# A nanobody against a DUF4279 protein

An arginine stood out on the target, a DUF4279 domain-containing protein from Actinokineospora alba. Set in a proline-rich loop beside a group of strands, it faced both a glutamate and another arginine on the starting nanobody.

Target: MPTVRIRQYVYLGLVSRQVSAAEVTARLGVEPDRVRVRGARSTRPPIPVFHAWEVVCDEPRLRVDEQLARVVHRLTPHHAEIVALARELRSADPQHGGAVMRVVRYLAAEDGAEEELSSPDARLQKLPGQHHLLSWTVDREVLEFLSAVEATLDVDEYG

Starting binder: QVQLVETGGGLVQPGGSLRLSCAASGFNFSKYIVGWARQVPGKGLEWVSYINIKGEIYYQDSVKGRFTISRDNAKSTVYLQMNSLKPEDTAVYYCATRNEFLPPPDNAISWGQGTQVTVSS

In silico complex, binder last:
Amino acid sequence: MPTVRIRQYVYLGLVSRQVSAAEVTARLGVEPDRVRVRGARSTRPPIPVFHAWEVVCDEPRLRVDEQLARVVHRLTPHHAEIVALARELRSADPQHGGAVMRVVRYLAAEDGAEEELSSPDARLQKLPGQHHLLSWTVDREVLEFLSAVEATLDVDEYG
Amino acid sequence: QVQLVETGGGLVQPGGSLRLSCAASGFNFSKYIVGWARQVPGKGLEWVSYINIKGEIYYQDSVKGRFTISRDNAKSTVYLQMNSLKPEDTAVYYCATRNEFLPPPDNAISWGQGTQVTVSS
């Protein structure tokens, strides 16, 4: 049976052509894990096209739903501010601005996590090819958060 | 997996035209920057033209007015129309793409195999 080695991560991004990640940090009082600066690679045309302020969960061995919960729980204390800002950013650029939750999965990564086949209880073992990291859900708390910030959920899966 | 396949290269006389095509697969083409680089004999790799996800375009100064890049997201294809070709345009032309939404190293450039363009009498 082929081994499934999964590397996956999720992040919420606040994206704008006009509002910098530094301004987002100042308005929210939340330090991002990662930023992008519009035009940092090229200015004519700008590459990247957008500033981005990002909160990330890339903890290994977590399911996507656990990673999503980590991101949402970190942001929940700032819910009202994030909702207002995300809507402002989307209004300024309806096609691409605002909030996006991204899920990125590499299902055959050399550095990916492989689920342990054995269990602390010797009576329970996974069969070859069983992998708890393959399935995931979007629970109600996450759905409610995404709806409130008007986020797109964008998923990239690579084999 | 990201795959890029170039076609349309060949031998052409100065002043002639060629149209390069690059068919992409294995990714959501509309989310990627796409473009063309070339390897001129005796020189390093240089960018010729590229289009960002908003449709904004770069052209190298030496090709402005002669080359036109376009993308067709429905066909996952990028084109380079090359008119008024000069011997200096002789090179291997590579299709290239990149997803700027992803962090390093996942945003690395992916390249095609290259197609030879030779402009000679």
């Amino acid at each position: 049976m082929p081994t499934v080695r999964i590397r996956q991560y999720v992040y919420l991004g606040l994206v704008s052509r006009q509002v910098s990640a530094a301004e987002v940090t100042a308005r929210l009082g939340v330090e991002p894990d990662r930023v992008r600066v519009r035009g940092a690679r090229s200015t004519r045309p700008p590459i990247p096209v957008f500033h981005a302020w990002e909160v990330v969960c890339d903890e290994p061995r977590l399911r996507v739903d656990e990673q999503l919960a980590r991101v949402v729980h970190r942001l929940t204390p700032h819910h009202a501010e994030i909702v207002a800002l995300a809507r402002e950013l989307r209004s300024a650029d309806p096609q691409h601005g605002g909030a996006v939750m991204r899920v990125v999965r590499y299902l055959a990564a050399e550095d990916g996590a492989e689920e342990e086949l054995s269990s602390p209880d010797a009576r329970l073992q996974k069969l070859p090819g069983q992998h708890h990291l393959l399935s995931w859900t979007v629970d109600r708390e996450v759905l409610e958060f995404l709806s409130a910030v008007e986020a797109t959920l964008d998923v990239d899966e690579y084999g | 997996q990201v795959q890029l396949v170039e076609t349309g290269g060949g031998l052409v006389q100065p002043g002639g035209s060629l149209r390069l095509s690059c068919a992409a697969s294995g990714f959501n083409f509309s989310k990627y920057i796409v473009g063309w680089a070339r390897q001129v004999p005796g020189k390093g790799l240089e960018w010729v033209s590229y289009i960002n996800i908003k449709g904004e375009i770069y052209y190298q100064d030496s090709v402005k007015g002669r080359f036109t890049i376009s993308r067709d997201n429905a066909k996952s294809t990028v084109y380079l129309q090359m008119n008024s070709l000069k011997p200096e345009d002789t090179a291997v032309y590579y299709c290239a793409t990149r997803n700027e939404f992803l962090p390093p190293p996942d945003n690395a450039i992916s390249w095609g195999q290259g197609t030879q363009v030779t402009v000679s009498s």

All structures were computed, so every effect on binding is a prediction rather than a measurement. Numbering runs sequentially along each chain, without an antibody scheme. Each variant was built on the current lead, which only an improvement replaced.

## CDR2 and the proline-rich loop

Variant p.Tyr50Arg/p.Glu56Tyr had far lower predicted affinity than the starting design. Binder Tyr50 had hydrogen-bonded to target Ser42 and lain against Pro45 and Ile47, while binder Glu56 touched target Pro45 and Pro46. The variant could not be placed reliably. Arginine may have suited this nonpolar patch poorly, but neither mutation was isolated.

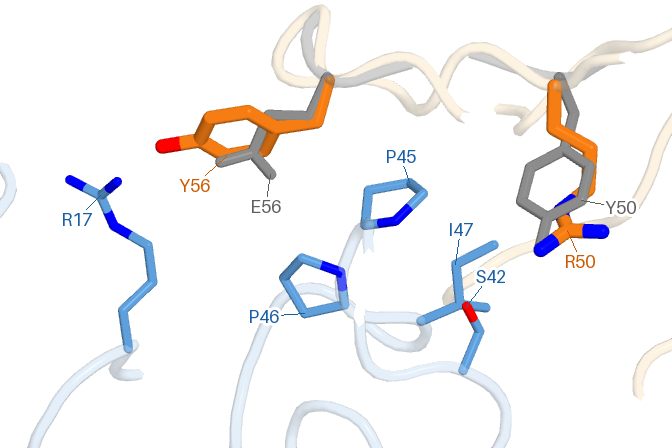
Variant p.Tyr50Arg/p.Glu56Tyr on the earlier pose, with old side chains gray, new ones orange, and target Ser42, Pro45, Pro46 and Ile47 blue. Throughout, dashed lines are the polar contacts of just the one model drawn; the text counts only contacts that most of the models share.

After p.Phe27Asp/p.Lys54Val/p.Pro103Leu, the binder was predicted to bind tighter and became the current lead. Binder Val54 removed a positive charge near target Arg17 while still touching Val49 and His96. Binder Leu103, which unlike proline has a backbone NH, gained a backbone hydrogen bond to target Tyr9 and reached Val56. Either could have helped; binder position 27 had no stable contact before or after.

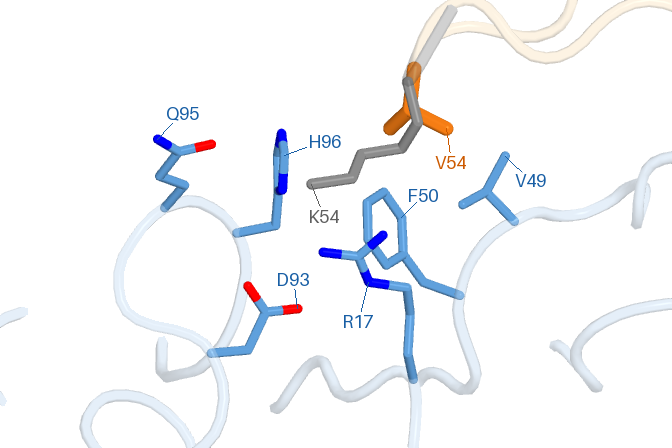
Mutation p.Lys54Val beside target Arg17, Val49, Phe50 and His96.

## CDR3 and its neighbors

The p.Arg98Tyr mutant looked like a large step backward in the model. Binder Arg98 had rested against target Arg41 despite their like charges, whereas tyrosine found no lasting partner. Binder Ile33 and Tyr50 also left target Ile47, suggesting a wider disturbance along the loop.

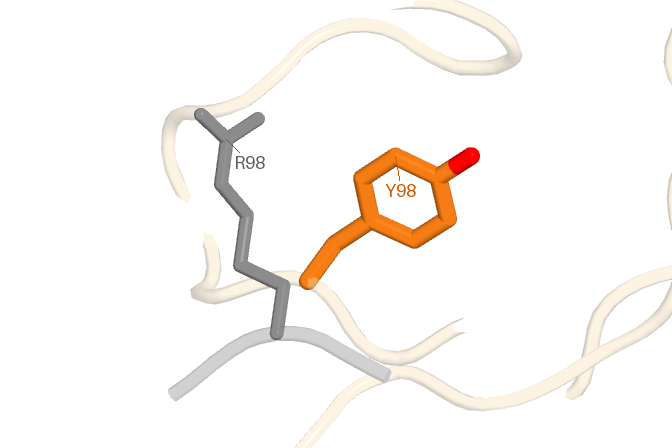
Mutation p.Arg98Tyr, with the old binder laid onto the new pose.

Variant p.Ser30Arg/p.Phe101Trp had lower computed affinity than the current lead. Binder position 30 stayed unengaged. Binder Trp101 kept the backbone bond to target Tyr11, added one to Arg36 and reached Val15 and Phe50, so the contacts did not explain the decline.

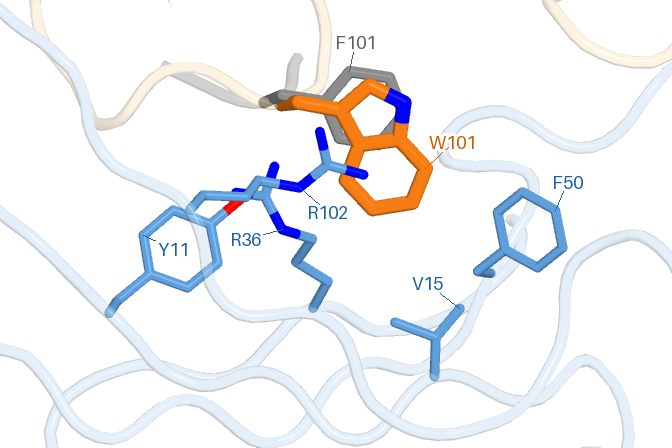
Mutation p.Phe101Trp among target Tyr11, Val15, Arg36, Phe50 and Arg102.

After p.Glu100Arg, binding was expected to be far looser, and no reliable pose emerged. Binder Glu100 had touched target Pro48 and bonded through its backbone to Arg34. Reversing its charge probably caused repulsion in a region lined by target Arg34, Arg36 and Arg41.

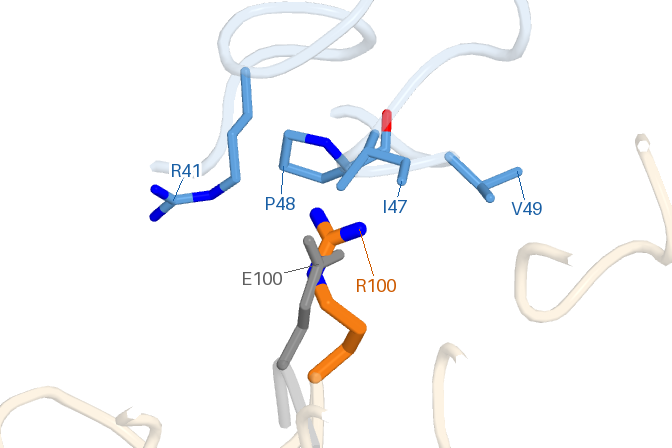
Mutation p.Glu100Arg on the earlier pose, near target Arg41, Ile47, Pro48 and Val49.

The p.Ser30Arg/p.Arg98Tyr/p.Phe101Trp mutant came out as a major predicted setback. Binder Arg30 and Tyr98 had no stable partners, and the backbone bond at binder position 101 moved from target Tyr11 to Arg41. The tyrosine mutation alone had already been very costly on this lead.

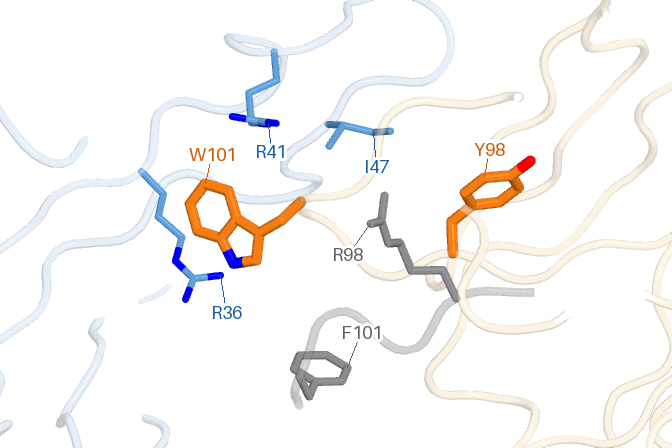
Mutations p.Arg98Tyr/p.Phe101Trp with target Arg36, Arg41 and Ile47, the old binder laid onto the new pose.

For variant p.Val54Asp/p.Ile57Met/p.Asn107Asp, modeled affinity fell below the current lead's. Binder Asp54 and Asp107 formed salt bridges to target Arg17 and Arg34, respectively, while binder Met57 lost a glancing contact with target Pro45. The bridges may not have repaid losses at the loop, where binder Ile33 left target Ile47 and binder Tyr50 lost its bond to target Ser42.

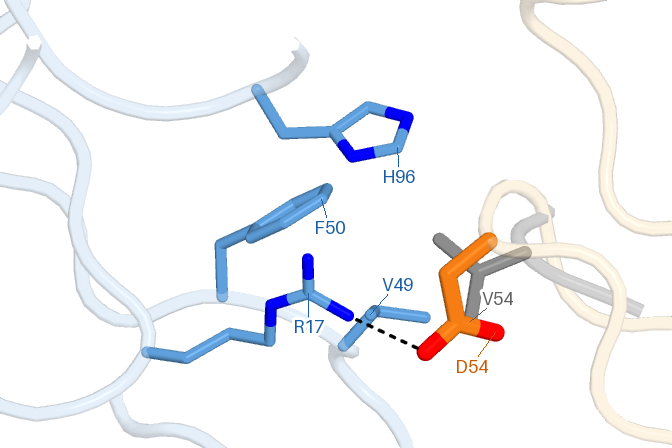
Mutation p.Val54Asp beside target Arg17, Val49, Phe50 and His96.

After p.Ala108Phe, the binder was predicted to bind more loosely. Neither side chain held a target contact, and binder Glu56 even gained a salt bridge to target Arg38, leaving the decline unexplained.

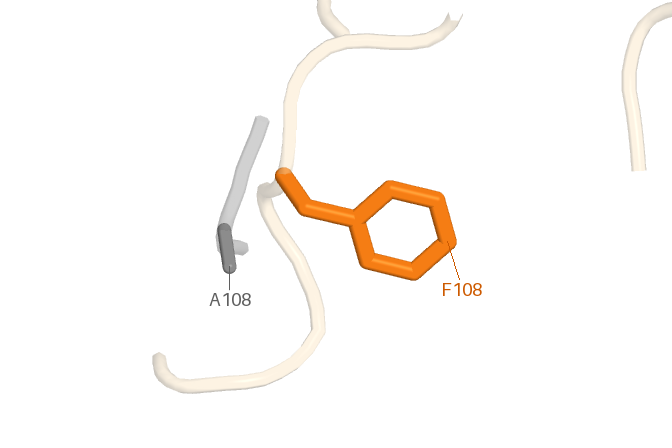
Mutation p.Ala108Phe, with no target residue near enough to draw.

Honestly, the p.Asn28Val/p.Leu102Ile mutant looked like a large step backward in predicted binding. Binder Val28 lost asparagine's hydrogen bond to target Asp156. Binder Ile102 kept target Tyr158 but lost Val104 and a backbone bond to Arg34. Branching next to the backbone may have fitted these strands poorly, though the two effects were not separated.

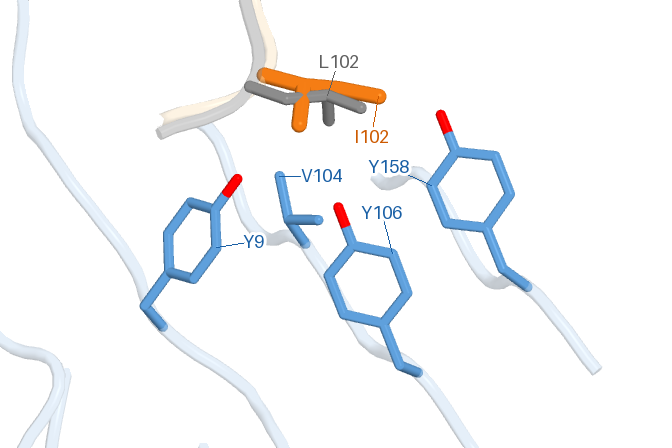
Mutation p.Leu102Ile near target Tyr9, Val104, Tyr106 and Tyr158.

## Around target Arg41

Variant p.Tyr50Phe/p.Arg98Lys/p.Leu102Gly had lower predicted affinity than the current lead. Binder Phe50 still lay against target Pro45 and Ile47 but lacked the hydroxyl to bond with Ser42. Binder Lys98 kept a positive charge against target Arg41, and binder Gly102 gave up target Val104 and Tyr158. The lost bond and lost packing were both plausible costs.

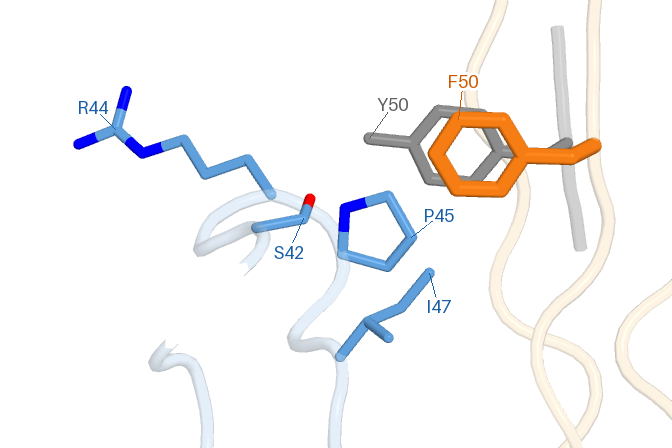
Mutation p.Tyr50Phe beside target Ser42, Arg44, Pro45 and Ile47.

After p.Arg98Tyr/p.Ala108Phe, the binder was expected to bind tighter, and both mutations entered the current lead. The pose shifted, and binder Tyr98 replaced the like-charge pairing with a hydrogen bond to target Arg41, nestling against it, Ile47 and Pro48. Binder Phe108 only grazed target Arg41, while binder framework residue Trp47 reached target Pro45. Each mutation had hurt alone, so the phenylalanine may have favored a pose in which the tyrosine could engage.

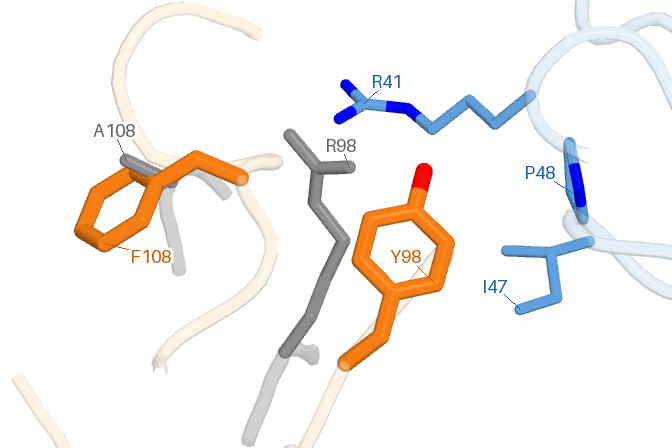
Mutations p.Arg98Tyr/p.Ala108Phe with target Arg41, Ile47 and Pro48.

## The CDR3 tip and the strands

The p.Phe101Leu mutant looked like a wash in the model and was not kept. Binder Leu101 lost target Arg36 but retained the backbone bond to Tyr11 and packing against Arg102, suggesting that the aromatic ring was dispensable.

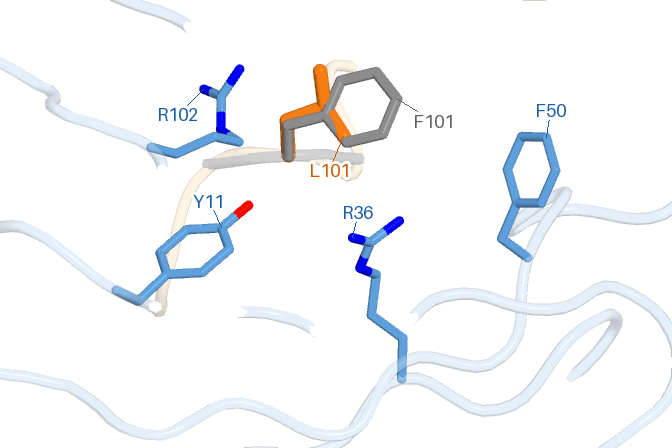
Mutation p.Phe101Leu among target Tyr11, Arg36, Phe50 and Arg102.

Variant p.Leu103Thr showed lower computed affinity than the current lead. Binder Thr103 kept the backbone bond to target Tyr9 and added another hydrogen bond to it, but lost Tyr11 and Val56. A polar, branched side chain may have sat awkwardly against the strand.

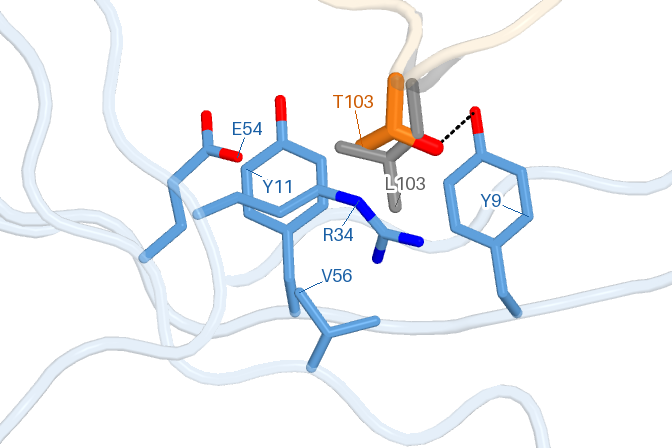
Mutation p.Leu103Thr near target Tyr9, Tyr11, Arg34 and Val56.

After p.Lys31His/p.Phe101Ile, predicted binding weakened. Binder Lys31 had formed salt bridges with target Asp154 and Asp156, whereas histidine, usually neutral, only hydrogen-bonded to Asp156. Binder Ile101 made the same contacts as the tolerated leucine, which cast suspicion on the lost charge without isolating it.

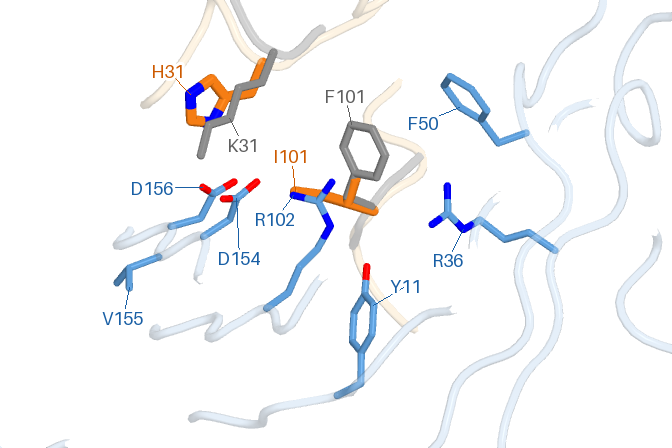
Mutations p.Lys31His/p.Phe101Ile with target Tyr11, Arg102, Asp154 and Asp156.

The p.Asn52Ser/p.Phe101Leu mutant was a step backward in modeled binding. Binder Asn52 had rested against target Val49, which the shorter serine scarcely reached, and binder Tyr98 lost target Pro48. Binder Leu101 made the same contacts as when it was neutral alone, so the serine was the likely cause.

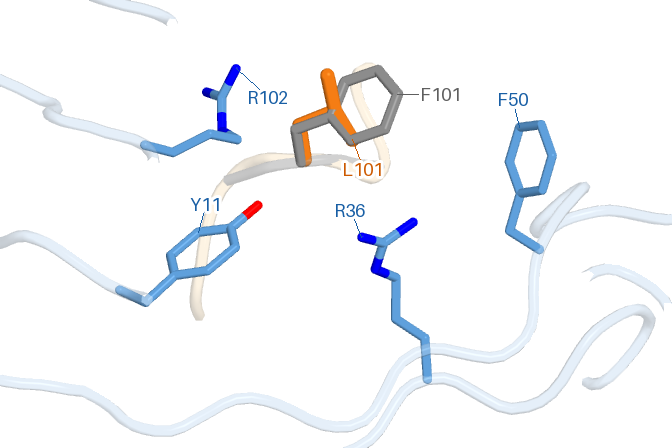
Mutation p.Phe101Leu beside target Tyr11, Arg36, Phe50 and Arg102.

Variant p.Leu103Gly had higher predicted affinity and became the current lead. Binder Gly103 shed all of leucine's packing but kept the backbone bond to target Tyr9. Binder Asp27 and Asn28 gained bonds to the backbone of target Gly159 and Glu157, although these had also appeared in variants that did not improve. Glycine's flexibility may have eased the fit to the strand in a way threonine could not.

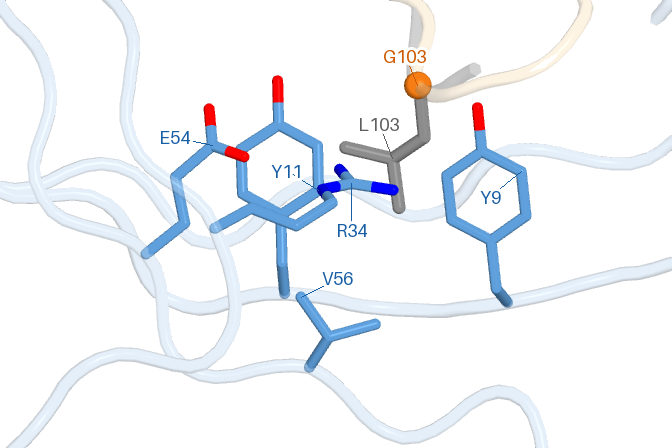
Mutation p.Leu103Gly near target Tyr9, Tyr11, Arg34 and Val56.

## The target loop and C-terminus

After p.Val54Ser/p.Tyr98Trp, the binder was expected to bind far more loosely. Binder Ser54 gained a hydrogen bond to target His96 but left Phe50. Binder Trp98 kept only target Ile47, losing Arg41 and Pro48. Its bulk and missing hydroxyl may have spoiled the loop fit, though the serine could have contributed.

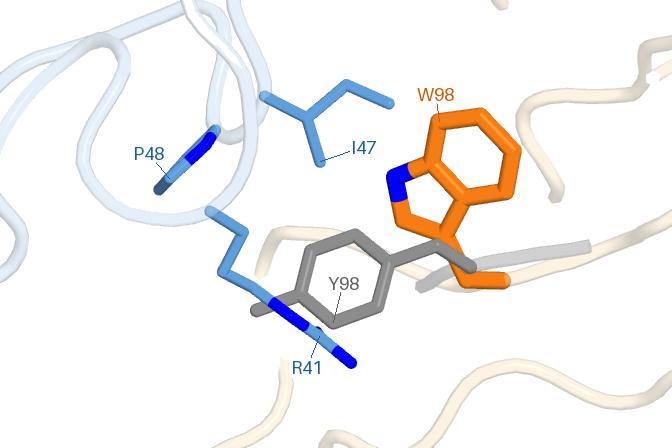
Mutation p.Tyr98Trp with target Arg41, Ile47 and Pro48.

The p.Asp27Met/p.Tyr58Lys mutant looked like a large loss in predicted affinity. Binder Met27 lost aspartate's contacts with target Tyr158 and Gly159, and binder Lys58 lost tyrosine's packing against target Arg44 and Pro45. Two separate patches came away, and either might have driven the result.

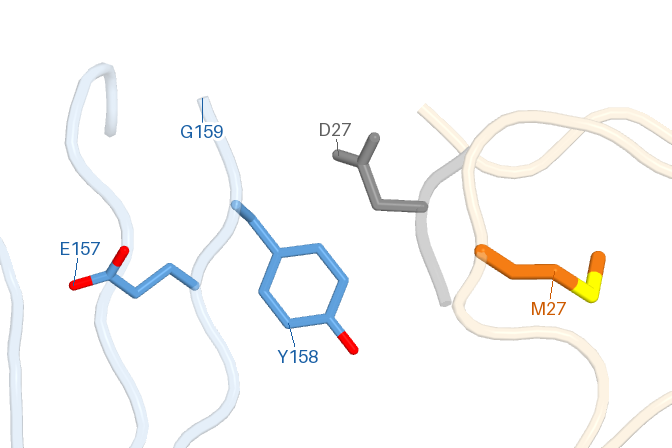
Mutation p.Asp27Met near target Glu157, Tyr158 and Gly159.

## The whole interface

The best design carried p.Phe27Asp/p.Lys54Val/p.Arg98Tyr/p.Pro103Gly/p.Ala108Phe. It was predicted to be far better than the start, with a confidently modeled interface.

Final binder: QVQLVETGGGLVQPGGSLRLSCAASGDNFSKYIVGWARQVPGKGLEWVSYINIVGEIYYQDSVKGRFTISRDNAKSTVYLQMNSLKPEDTAVYYCATYNEFLGPPDNFISWGQGTQVTVSS

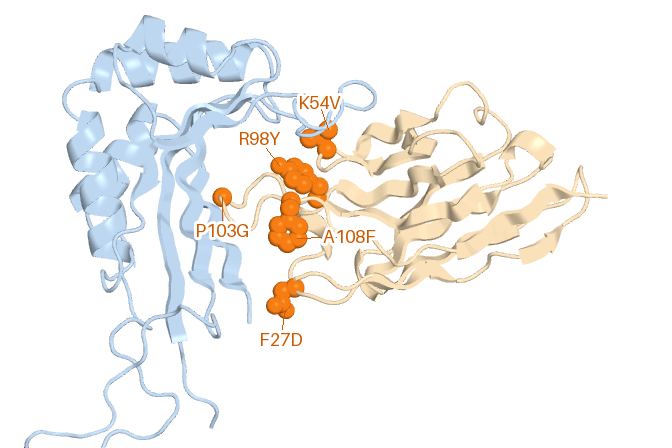
The final complex, with the target pale blue, the binder pale orange and side chains changed from the start as orange spheres.

At the target's proline-rich loop, the predictions favored aromatic binder residues: Trp47, Tyr50, Tyr58 and Tyr98, the last only when accompanied by Phe108. Binder Asn52 and an uncharged Val54 covered the neighboring surface.

Along the strands, they favored backbone hydrogen bonds from binder positions 100, 101 and 103, with glutamate at 100 to pair with target Arg36. The preferred binder residues that followed were phenylalanine or leucine at 101, leucine at 102 and glycine at 103. At the target's C-terminus, they favored polar binder residues at 27 and 28, plus lysine at 31 facing target Asp156.

The predictions argued against new positive charges at binder positions 50, 58 and 100, tryptophan at 98 or 101, serine at 52 and threonine at 103. Of these, only the mutations at 100 and 103 were tried alone. Extra contacts did not reliably improve predicted binding, and two mutations that each hurt could still help together.